# Editing an antibody Fv against a Pontibacter STAS/SEC14 domain-containing protein

The target was a STAS/SEC14 domain-containing protein from Pontibacter: MSNIQEHANLKSPIAVAKTDCYELLYREDFNRIYFKIIGFWKNAGVVPDITKDLDKALELTAAGFSLLADMSGMVTHPQELNELHTQLQKRLLTAGLAYGAYIESTDKIANFQLEQTIQTSQINLKPFKSHLEAEEWLRNITAL

The starting Fv, with VH and VL each numbered sequentially, was: VH: EVQLVESGGGLVQPGGSLRLSCAASGFTFSDYAIHWVRQAPGKGLEWVASIRPSLGAIYYADSVKGRFTISADTSKNTAYLQMNSLRAEDTAVYYCARQGEFHPGWYWGQGTLVTVSS VL: DIQMTQSPSSLSASVGDRVTITCRASQSIYNFLAWYQQKPGKAPKLLIYSASSLESGVPSRFSGSRSGTDFTLTISSLQPEDFATYYCQQLNEAPLTFGQGTKVEIK

Folding the sequences together gives this model.
Amino acid sequence: MSNIQEHANLKSPIAVAKTDCYELLYREDFNRIYFKIIGFWKNAGVVPDITKDLDKALELTAAGFSLLADMSGMVTHPQELNELHTQLQKRLLTAGLAYGAYIESTDKIANFQLEQTIQTSQINLKPFKSHLEAEEWLRNITAL
Amino acid sequence: EVQLVESGGGLVQPGGSLRLSCAASGFTFSDYAIHWVRQAPGKGLEWVASIRPSLGAIYYADSVKGRFTISADTSKNTAYLQMNSLRAEDTAVYYCARQGEFHPGWYWGQGTLVTVSS
Amino acid sequence: DIQMTQSPSSLSASVGDRVTITCRASQSIYNFLAWYQQKPGKAPKLLIYSASSLESGVPSRFSGSRSGTDFTLTISSLQPEDFATYYCQQLNEAPLTFGQGTKVEIK
């Protein structure tokens, strides 16, 4: 007898933050943070609440949460922001990130910048070219 | 703190059946995938099956598909491996394992021996 | 399926030696690799997760590293309790495959 998946009460995603520079969403049914990085950031001053907003999202997670980071709209940031990106990545890792996926930017320099910060933070992130591919991989690996 | 205790191993004839249990404690059972891994005498580790109770997701290695069934009873914090149509090559120590709280690395139980012999 | 090729299959070493064990993945697995130690009659014990992160309570003489699809476990100064079999495991995608193991024996 198969387990009939009734269309259970799919929980609405929780919008943690939405700004011109980033968006944070949490889905309880997947235990997953969705983190979208948008455009060019002039300096850290355009994202004054980003650490606080990330902490709000992390408070919603259970152990072993996953991340889908959408970098597709990211444009290369000033080099001084590498430390901010690295610190956000370390914060995710310390909080119990098990599996992360990111969608690559079309900006090759932005992708190189991201790879550099990922090497520094050692965050568990795997690159994908599309949201569909990232979601599929996350679905499969987190079910394990 | 995390404990996984396997039981149910023993001697069985080819074609027979056994059910293994993996009793869990020290964590929220339904939040983690439980994995079965086997190790034939003198051989390496072979992943067998996985279940994620909260998601109902179930995976099997090709070598056991159709013969083994993994399940879980969240009220008892226990995963099960029902092994049917056993063959001599199924002889192994069977371990259960769970991923770490903050990383994908695994923590293991002590194992239970299954011997399939006429 | 991702193949994990471990080398050497066995080695002999003396207490105090530097020991290096490698795993090669057949395709990229990024940082999703773990190292385990197994002593005879015992369950595997986690040493290294995420390629290079040391598990709590594991001695600092153990370290892990990655170069592309090549992964290395290093024991900087072998101790008597380190004679065991070591396994790598990829955790990038199912099936979650193991290397065939490396037995470290006393010389």
């Amino acid at each position: 007898m198969s387990n009939i998946q009734e269309h259970a009460n799919l929980k609405s995603p929780i919008a943690v933050a939405k700004t011109d520079c980033y968006e944070l969403l949490y889905r309880e049914d997947f235990n997953r943070i969705y983190f979208k990085i948008i455009g060019f950031w002039k300096n850290a001053g355009v994202v004054p609440d980003i650490t606080k907003d990330l902490d709000k999202a992390l408070e919603l997670t259970a152990a072993g949460f996953s991340l889908l980071a959408d970098m597709s709209g990211m444009v290369t940031h000033p080099q001084e922001l590498n430390e901010l990106h690295t610190q956000l990545q370390k914060r995710l890792l310390t909080a119990g990130l098990a599996y992360g996926a990111y969608i690559e930017s079309t900006d090759k320099i932005a992708n190189f910048q991201l790879e550099q910060t990922i090497q520094t933070s050692q965050i568990n992130l795997k690159p994908f070219k599309s949201h569909l591919e990232a979601e599929e991989w996350l679905r499969n690996i987190t079910a394990l | 703190e995390v404990q996984l205790v396997e039981s149910g191993g023993g001697l069985v004839q080819p074609g027979g059946s056994l059910r293994l249990s993996c009793a869990a404690s020290g964590f929220t059972f339904s939040d983690y995938a439980i994995h079965w891994v086997r190790q034939a005498p003198g051989k390496g580790l072979e992943w067998v099956a996985s279940i994620r109770p909260s998601l109902g997701a179930i995976y099997y290695a090709d070598s056991v598909k159709g013969r083994f069934t993994i399940s879980a009873d969240t009220s008892k914090n226990t995963a099960y491996l029902q092994m049917n149509s056993l063959r001599a090559e199924d002889t192994a120590v069977y371990y259960c394992a769970r991923q770490g709280e903050f990383h994908p690395g695994w923590y293991w139980g002590q194992g239970t021996l299954v011997t399939v012999s006429s | 399926d991702i193949q994990m090729t471990q080398s050497p299959s066995s080695l002999s070493a003396s207490v105090g030696d530097r020991v290096t064990i490698t795993c090669r993945a057949s395709q990229s697995i990024y940082n999703f690799l773990a190292w385990y130690q197994q002593k005879p009659g015992k369950a595997p014990k986690l040493l290294i997760y995420s390629a290079s992160s040391l598990e709590s309570g594991v001695p600092s003489r153990f370290s892990g590293s990655r170069s592309g699809t090549d992964f290395t476990l290093t024991i900087s100064s072998l101790q008597p309790e380190d004679f065991a079999t070591y396994y790598c495991q990829q955790l990038n995608e199912a099936p979650l495959t193991f290397g065939q193991g490396t037995k470290v024996e006393i010389k």

Every structure and binding effect described here was computed rather than measured.

## Step 1: VH Q99Y, VH P104D and VL L91M

VH Q99 grazed target G64, A98, Y99 and L144. VH P104 rested against target Y99, to which the VL L91 backbone hydrogen-bonded. The predicted verdict on the variant was strongly detrimental, and the starting design remained the running best. No reliable pose emerged, but an aspartate beside the target's aromatic ring may have been costly to bury.

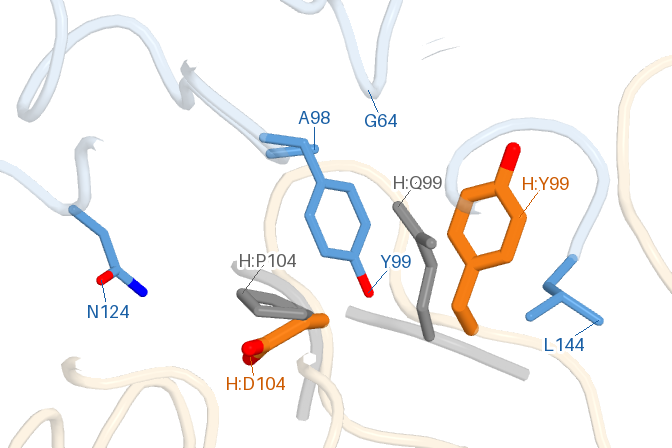
VH P104D and Q99Y near target Y99 and L144, with old side chains gray, new ones orange and target residues blue. Only one of the repeated predictions is pictured each time, with dashes for its possible hydrogen bonds; the text goes by what most predictions agree on, which may be fewer bonds.

## Step 2: VH A57G, VL F32Y and VL L96Q

VH A57 brushed target A143, VL F32 lay against target Y99, N124 and W137, and VL L96 met target L144. Under these edits, the modelled interface became far weaker. The binding geometry was uncertain, though adding polar groups at hydrophobic contacts was a plausible cause.

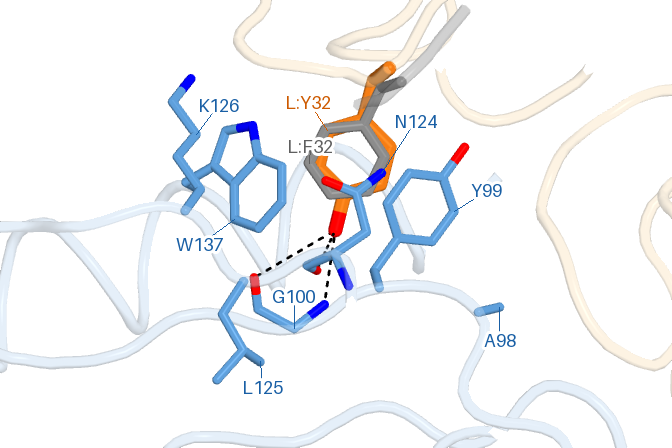
VL F32Y beside target Y99, N124 and W137.

## Step 3: VH R52F, VH Y59W and VL Y30D

VH R52 hydrogen-bonded to the target T142 backbone and touched A143. VH Y59 covered target A143 and L144, and VL Y30 lay along target K126 and P127. The variant was predicted to bind far less tightly than the running best. It could not be placed reliably, but a phenylalanine side chain cannot supply arginine's hydrogen bond, which may have contributed.

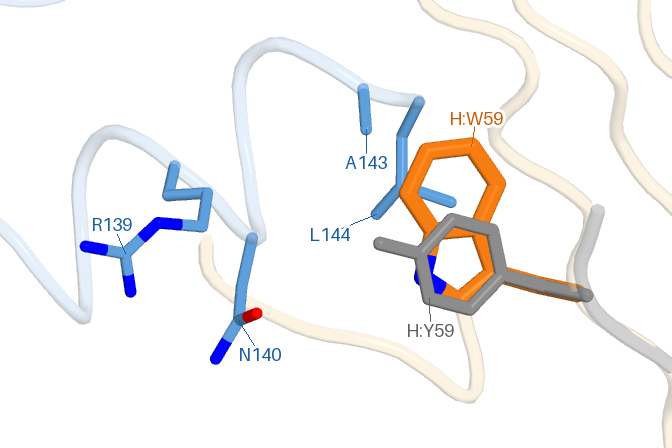
VH Y59W, overlaid on the earlier pose, near target N140, A143 and L144.

## Step 4: VH S50Q, A57S and Y59R

VH S50 and A57 lightly touched target L144 and A143 respectively, while VH Y59 leaned on both. Where these edits were made, predicted affinity fell steeply. No dependable structure resulted. Crowding near the target's last residues and loss of their aromatic cover were both possible explanations.

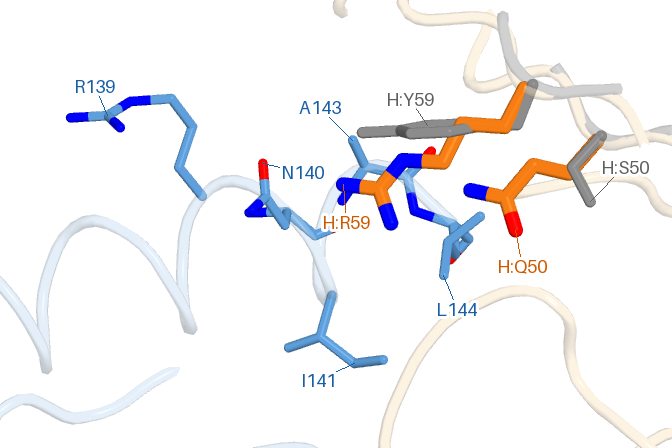
VH Y59R and S50Q, overlaid on the earlier pose, near target N140, A143 and L144.

## Step 5: VH R52E and L55Y

VH R52 bonded to the target T142 backbone, and both it and VH L55 contacted target A143. The computed effect was severely detrimental. The pose was unresolved. Charged glutamate cannot donate a hydrogen bond to a backbone carbonyl, a likely handicap, although the bulkier tyrosine could also have been responsible.

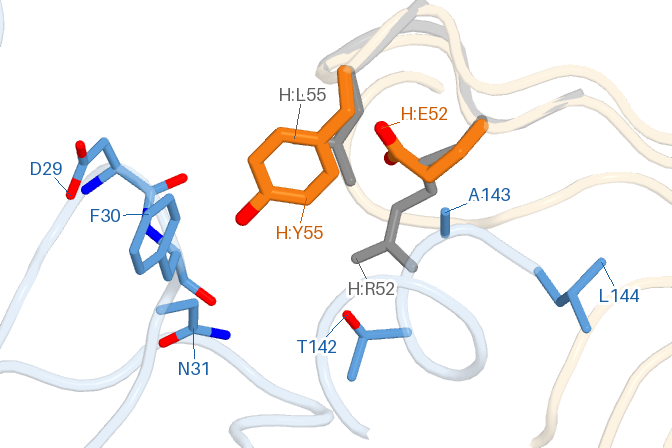
VH R52E and L55Y, overlaid on the earlier pose, near target T142 and A143.

## Step 6: VH D31N and P104T

VH D31 had no lasting contact with the target, and VH P104 sat against target Y99. Under this pair, the modelled interface became neither appreciably stronger nor weaker, and neither edit was kept. VH N31 stayed unengaged, while T104 touched target A98 as well as Y99. A small, uncharged side chain apparently could stand in for proline.

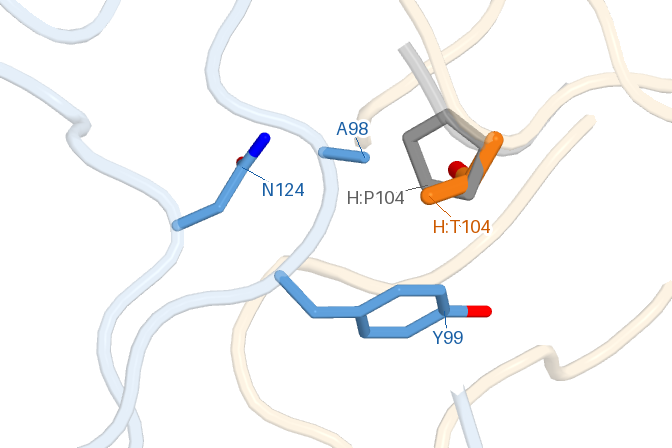
VH P104T beside target A98 and Y99.

## Step 7: VH S50Y, R52M and Y59D

VH S50 skimmed target L144, VH R52 held the target T142 backbone, and VH Y59 covered target A143 and L144. This variant was expected to bind much less tightly than the running best. It had no trustworthy pose, but the loss of a hydrogen-bond donor and a new charge beside nonpolar target residues may both have hurt.

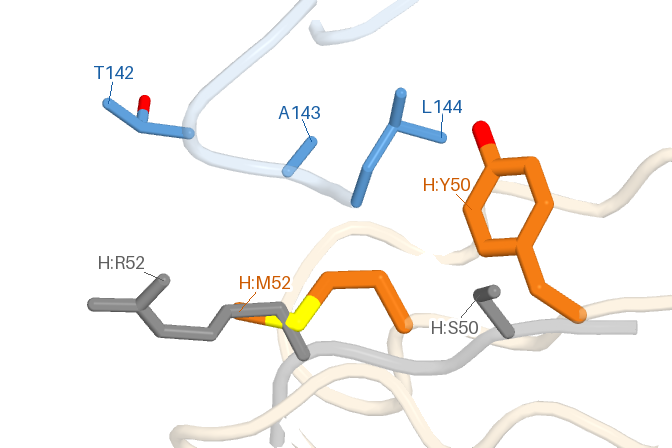
VH R52M and S50Y near target T142, A143 and L144.

## Step 8: VH F102I and VL S52T

VH F102 lay on target G96, and VL S52 just reached target Q122. With these edits, predicted affinity was roughly preserved, and the starting design remained the running best. VH I102 took over the contact with target A63 from VH E101. VL T52 settled against target Q122, whose backbone gained a hydrogen bond from VL N31. Gains and losses seemingly cancelled.

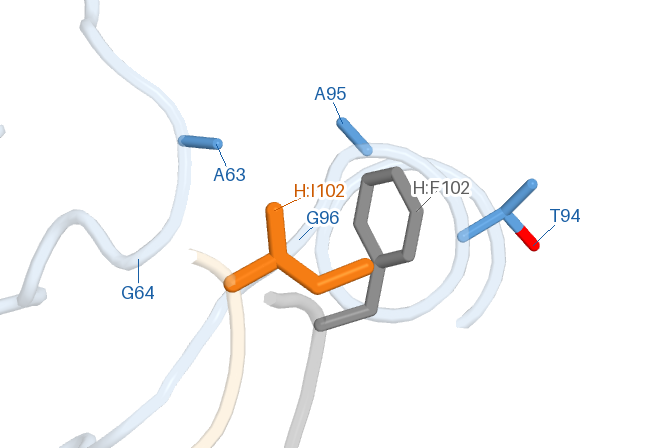
VH F102I near target A63 and G96.

## Step 9: VH Q99R, VH W106F and VL N92M

VH Q99 grazed target G64, A98, Y99 and L144, and VH W106 had no persistent target contact. VL N92 hydrogen-bonded to target K126 and, through its backbone, to target W137. The predicted verdict was beneficial, and the variant became the running best.

VL M92 kept the backbone bond and lay against target K126, perhaps suiting the hydrocarbon stem of that lysine. VH R99 touched the target only lightly, and F106 stayed unengaged. VL N31 replaced VL S50 as a hydrogen-bond partner of target N124, while VL L96 lost contact with target L144. No single edit could be credited.

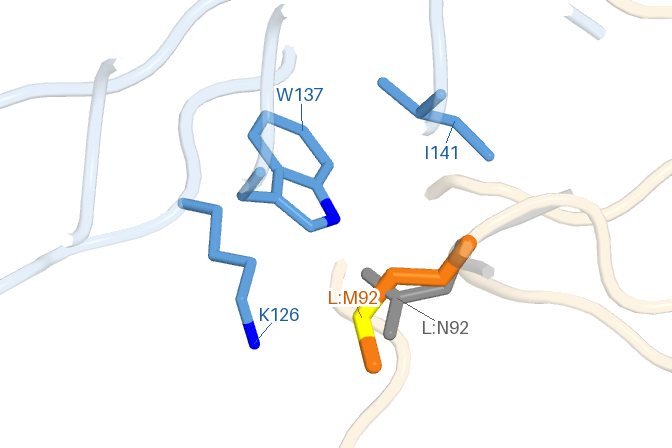
VL N92M beside target K126, W137 and I141.

## Step 10: VH A33P and P104L

VH A33 touched target L144, and VH P104 touched target Y99. Under these edits, the modelled interface became stronger, and both were carried forward.

VH P33 spanned target A143 and L144, and VH L104 bridged target Y99 and I141. VH H35 and R99 gained hydrogen bonds to the target backbone at L144 and I141 respectively, and VL F32 reached target L125. Fuller nonpolar packing probably seated the end of the target chain where these polar groups could engage it.

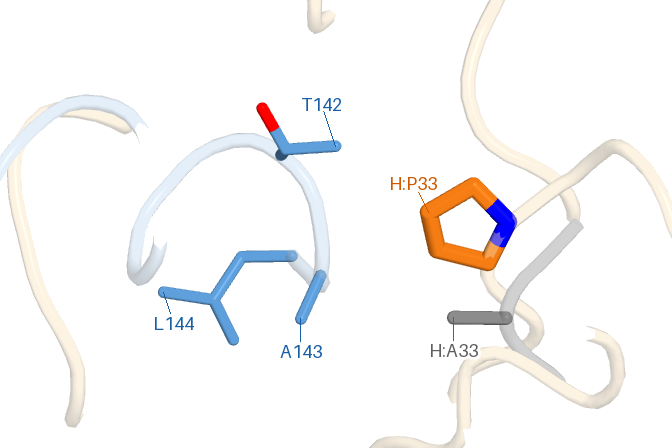
VH A33P beside target T142, A143 and L144.

## Step 11: VH F102L, VH L104F and VL F32V

VH F102 contacted target G96, and VH L104 contacted target Y99 and I141. VL F32 nestled among target Y99, N124, L125, K126, W137 and I141. The variant was predicted to bind far less tightly than the running best. Its placement was uncertain, but valine may have left a hollow where the VL ring had been, and VH F104 may have crowded the adjoining space.

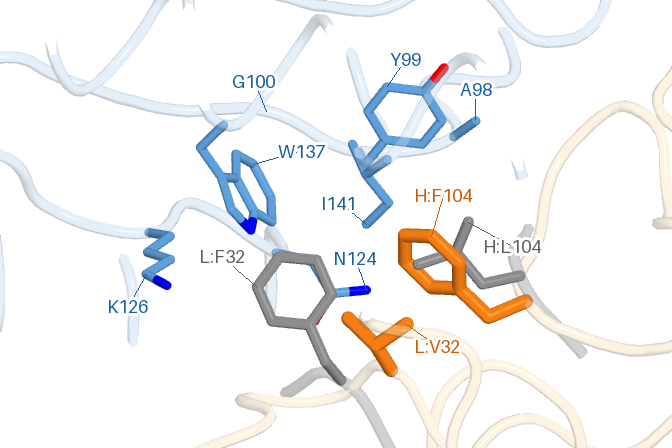
VL F32V and VH L104F near target Y99, W137 and I141.

## Step 12: VL Y30Q and N31V

VL Y30 rested on target K126 and P127, and VL N31 met target N124 through packing and a backbone hydrogen bond. Where these edits were made, predicted affinity dropped sharply. No convincing pose was found. Aromatic rings pair well with proline and lysine stems, so losing the tyrosine was one possible cause; a branched valine distorting the loop was another.

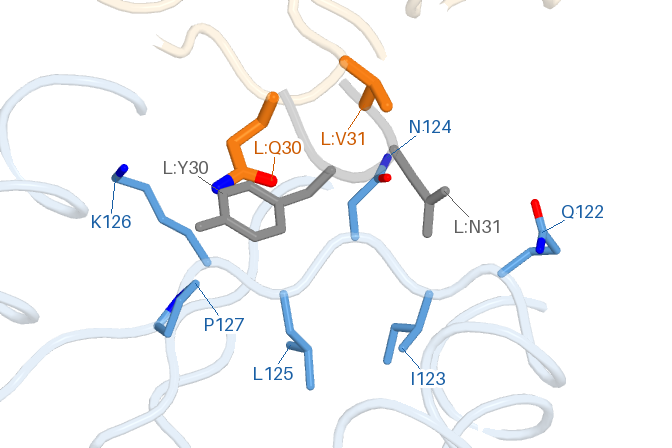
VL Y30Q and N31V near target N124, K126 and P127.

## Step 13: VH R52K, VH F102H and VL S53R

VH R52 engaged the target T142 backbone and A143, VH F102 lay on target G96, and VL S53 had no regular target partner. The computed effect was beneficial, and all three edits entered the running best.

VH K52 preserved arginine's contacts, suggesting that either positively charged donor suited the carbonyl at this helix end. VH H102 touched target A63 as well as G96, and VL R53 brushed target L93. The broader contact may have helped, though the contributions could not be separated.

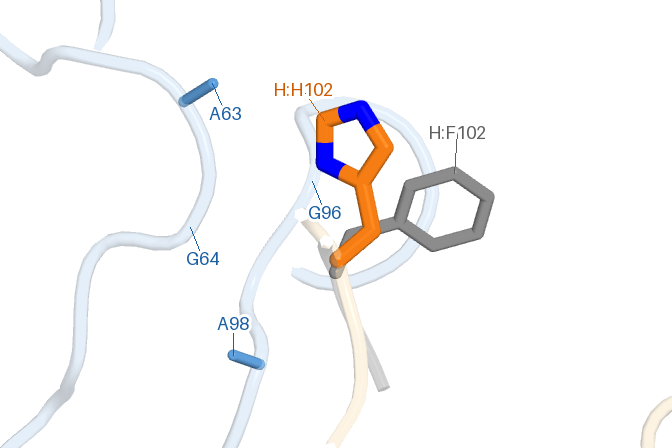
VH F102H beside target A63 and G96.

## Step 14: VH G56D and VL F32Y

VH G56 made no sustained target contact, whereas VL F32 pressed against target N124, L125, K126 and W137. Under this pair, the modelled interface became much weaker.

VH D56 remained unengaged. VL Y32 contacted target Y99, N124 and W137 and hydrogen-bonded to the backbone of target G100 and N124, but no longer rested on L125 or K126. The contacts alone did not explain so large a loss. Burying the hydroxyl may have cost more than its bonds repaid, or the VH loop may have needed glycine's flexibility.

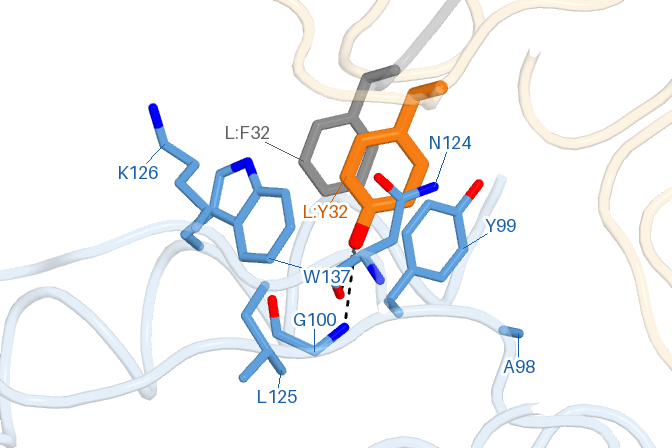
VL F32Y among target Y99, G100, N124 and W137.

## Step 15: VH E101R, VL F32G and VL R53Q

VH E101 touched target A63, VL F32 lay against target N124 to K126 and W137, and VL R53 grazed target L93. The variant was expected to bind far less tightly than the running best. None of the new residues held a stable target contact, and VH H102 lost target G96. Removing the well-surrounded VL ring was probably a major cost, although it was not tested alone.

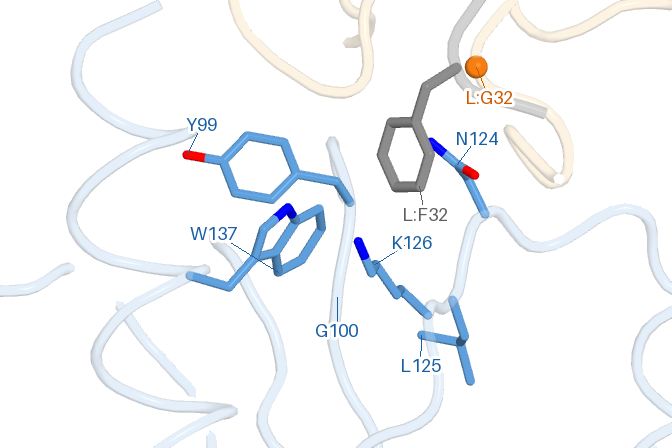
VL F32G near target N124, L125, K126 and W137.

## Step 16: VH R99G and VL Y30S

VH R99 hydrogen-bonded to the backbone of target I141 and T142 and leaned on L144, while VL Y30 covered target K126 and P127. With these edits, predicted affinity fell heavily.

VH G99 made no lasting contact, and VH P33 lost target A143, which VH A57 picked up. VL S30 and N31 bonded to the target backbone at L125 and I123 respectively. These additions apparently could not replace the arginine's bonds and the tyrosine's broad face.

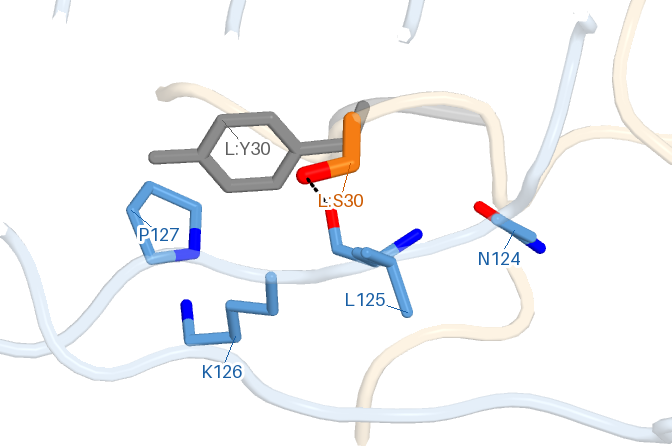
VL Y30S beside target L125, K126 and P127.

## The resulting design

The best design overall came from step 13 and was predicted to bind far better than the start. It carried VH A33P, R52K, Q99R, F102H, P104L and W106F, with VL S53R and N92M.

Its sequence was: VH: EVQLVESGGGLVQPGGSLRLSCAASGFTFSDYPIHWVRQAPGKGLEWVASIKPSLGAIYYADSVKGRFTISADTSKNTAYLQMNSLRAEDTAVYYCARRGEHHLGFYWGQGTLVTVSS VL: DIQMTQSPSSLSASVGDRVTITCRASQSIYNFLAWYQQKPGKAPKLLIYSASRLESGVPSRFSGSRSGTDFTLTISSLQPEDFATYYCQQLMEAPLTFGQGTKVEIK

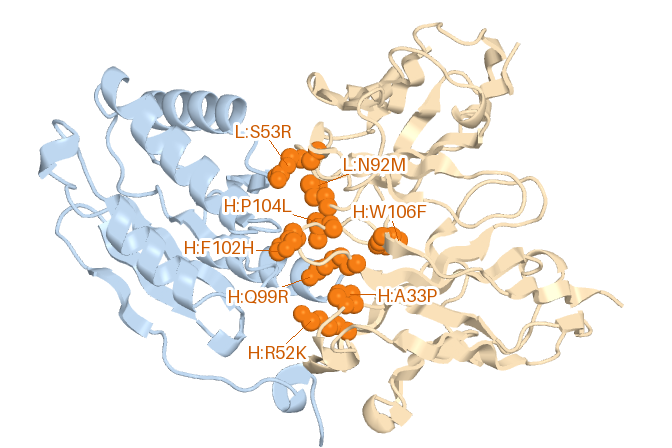
The whole final complex, with the target pale blue, the binder pale orange and side chains that differ from the start as orange spheres.

## What this target wants from a binder

The predictions favored a combined polar and nonpolar grip on target I141 to L144. VH K52, R99 and H35 supplied hydrogen bonds to its backbone, while VH P33 and Y59 and VL A94 and L96 enclosed target L144. Nearby, they favored an aliphatic VH L104 across target Y99 and I141, and a ring at VH 102 against target A63 and G96.

Along target N124 to P127 and at W137, the favored arrangement used the aromatic faces of VL Y30 and F32, the flexible nonpolar side chain of VL M92, and backbone hydrogen bonds from VL N31 and M92.

The predictions argued against losing the positive donor at VH 52 or 99, replacing VH Y59 or VL Y30, and shrinking VL F32 or giving it a hydroxyl. Because edits always came in groups, these preferences remained inferences. Additional hydrogen bonds did not by themselves signal better predicted binding; the favored designs also kept their aromatic packing.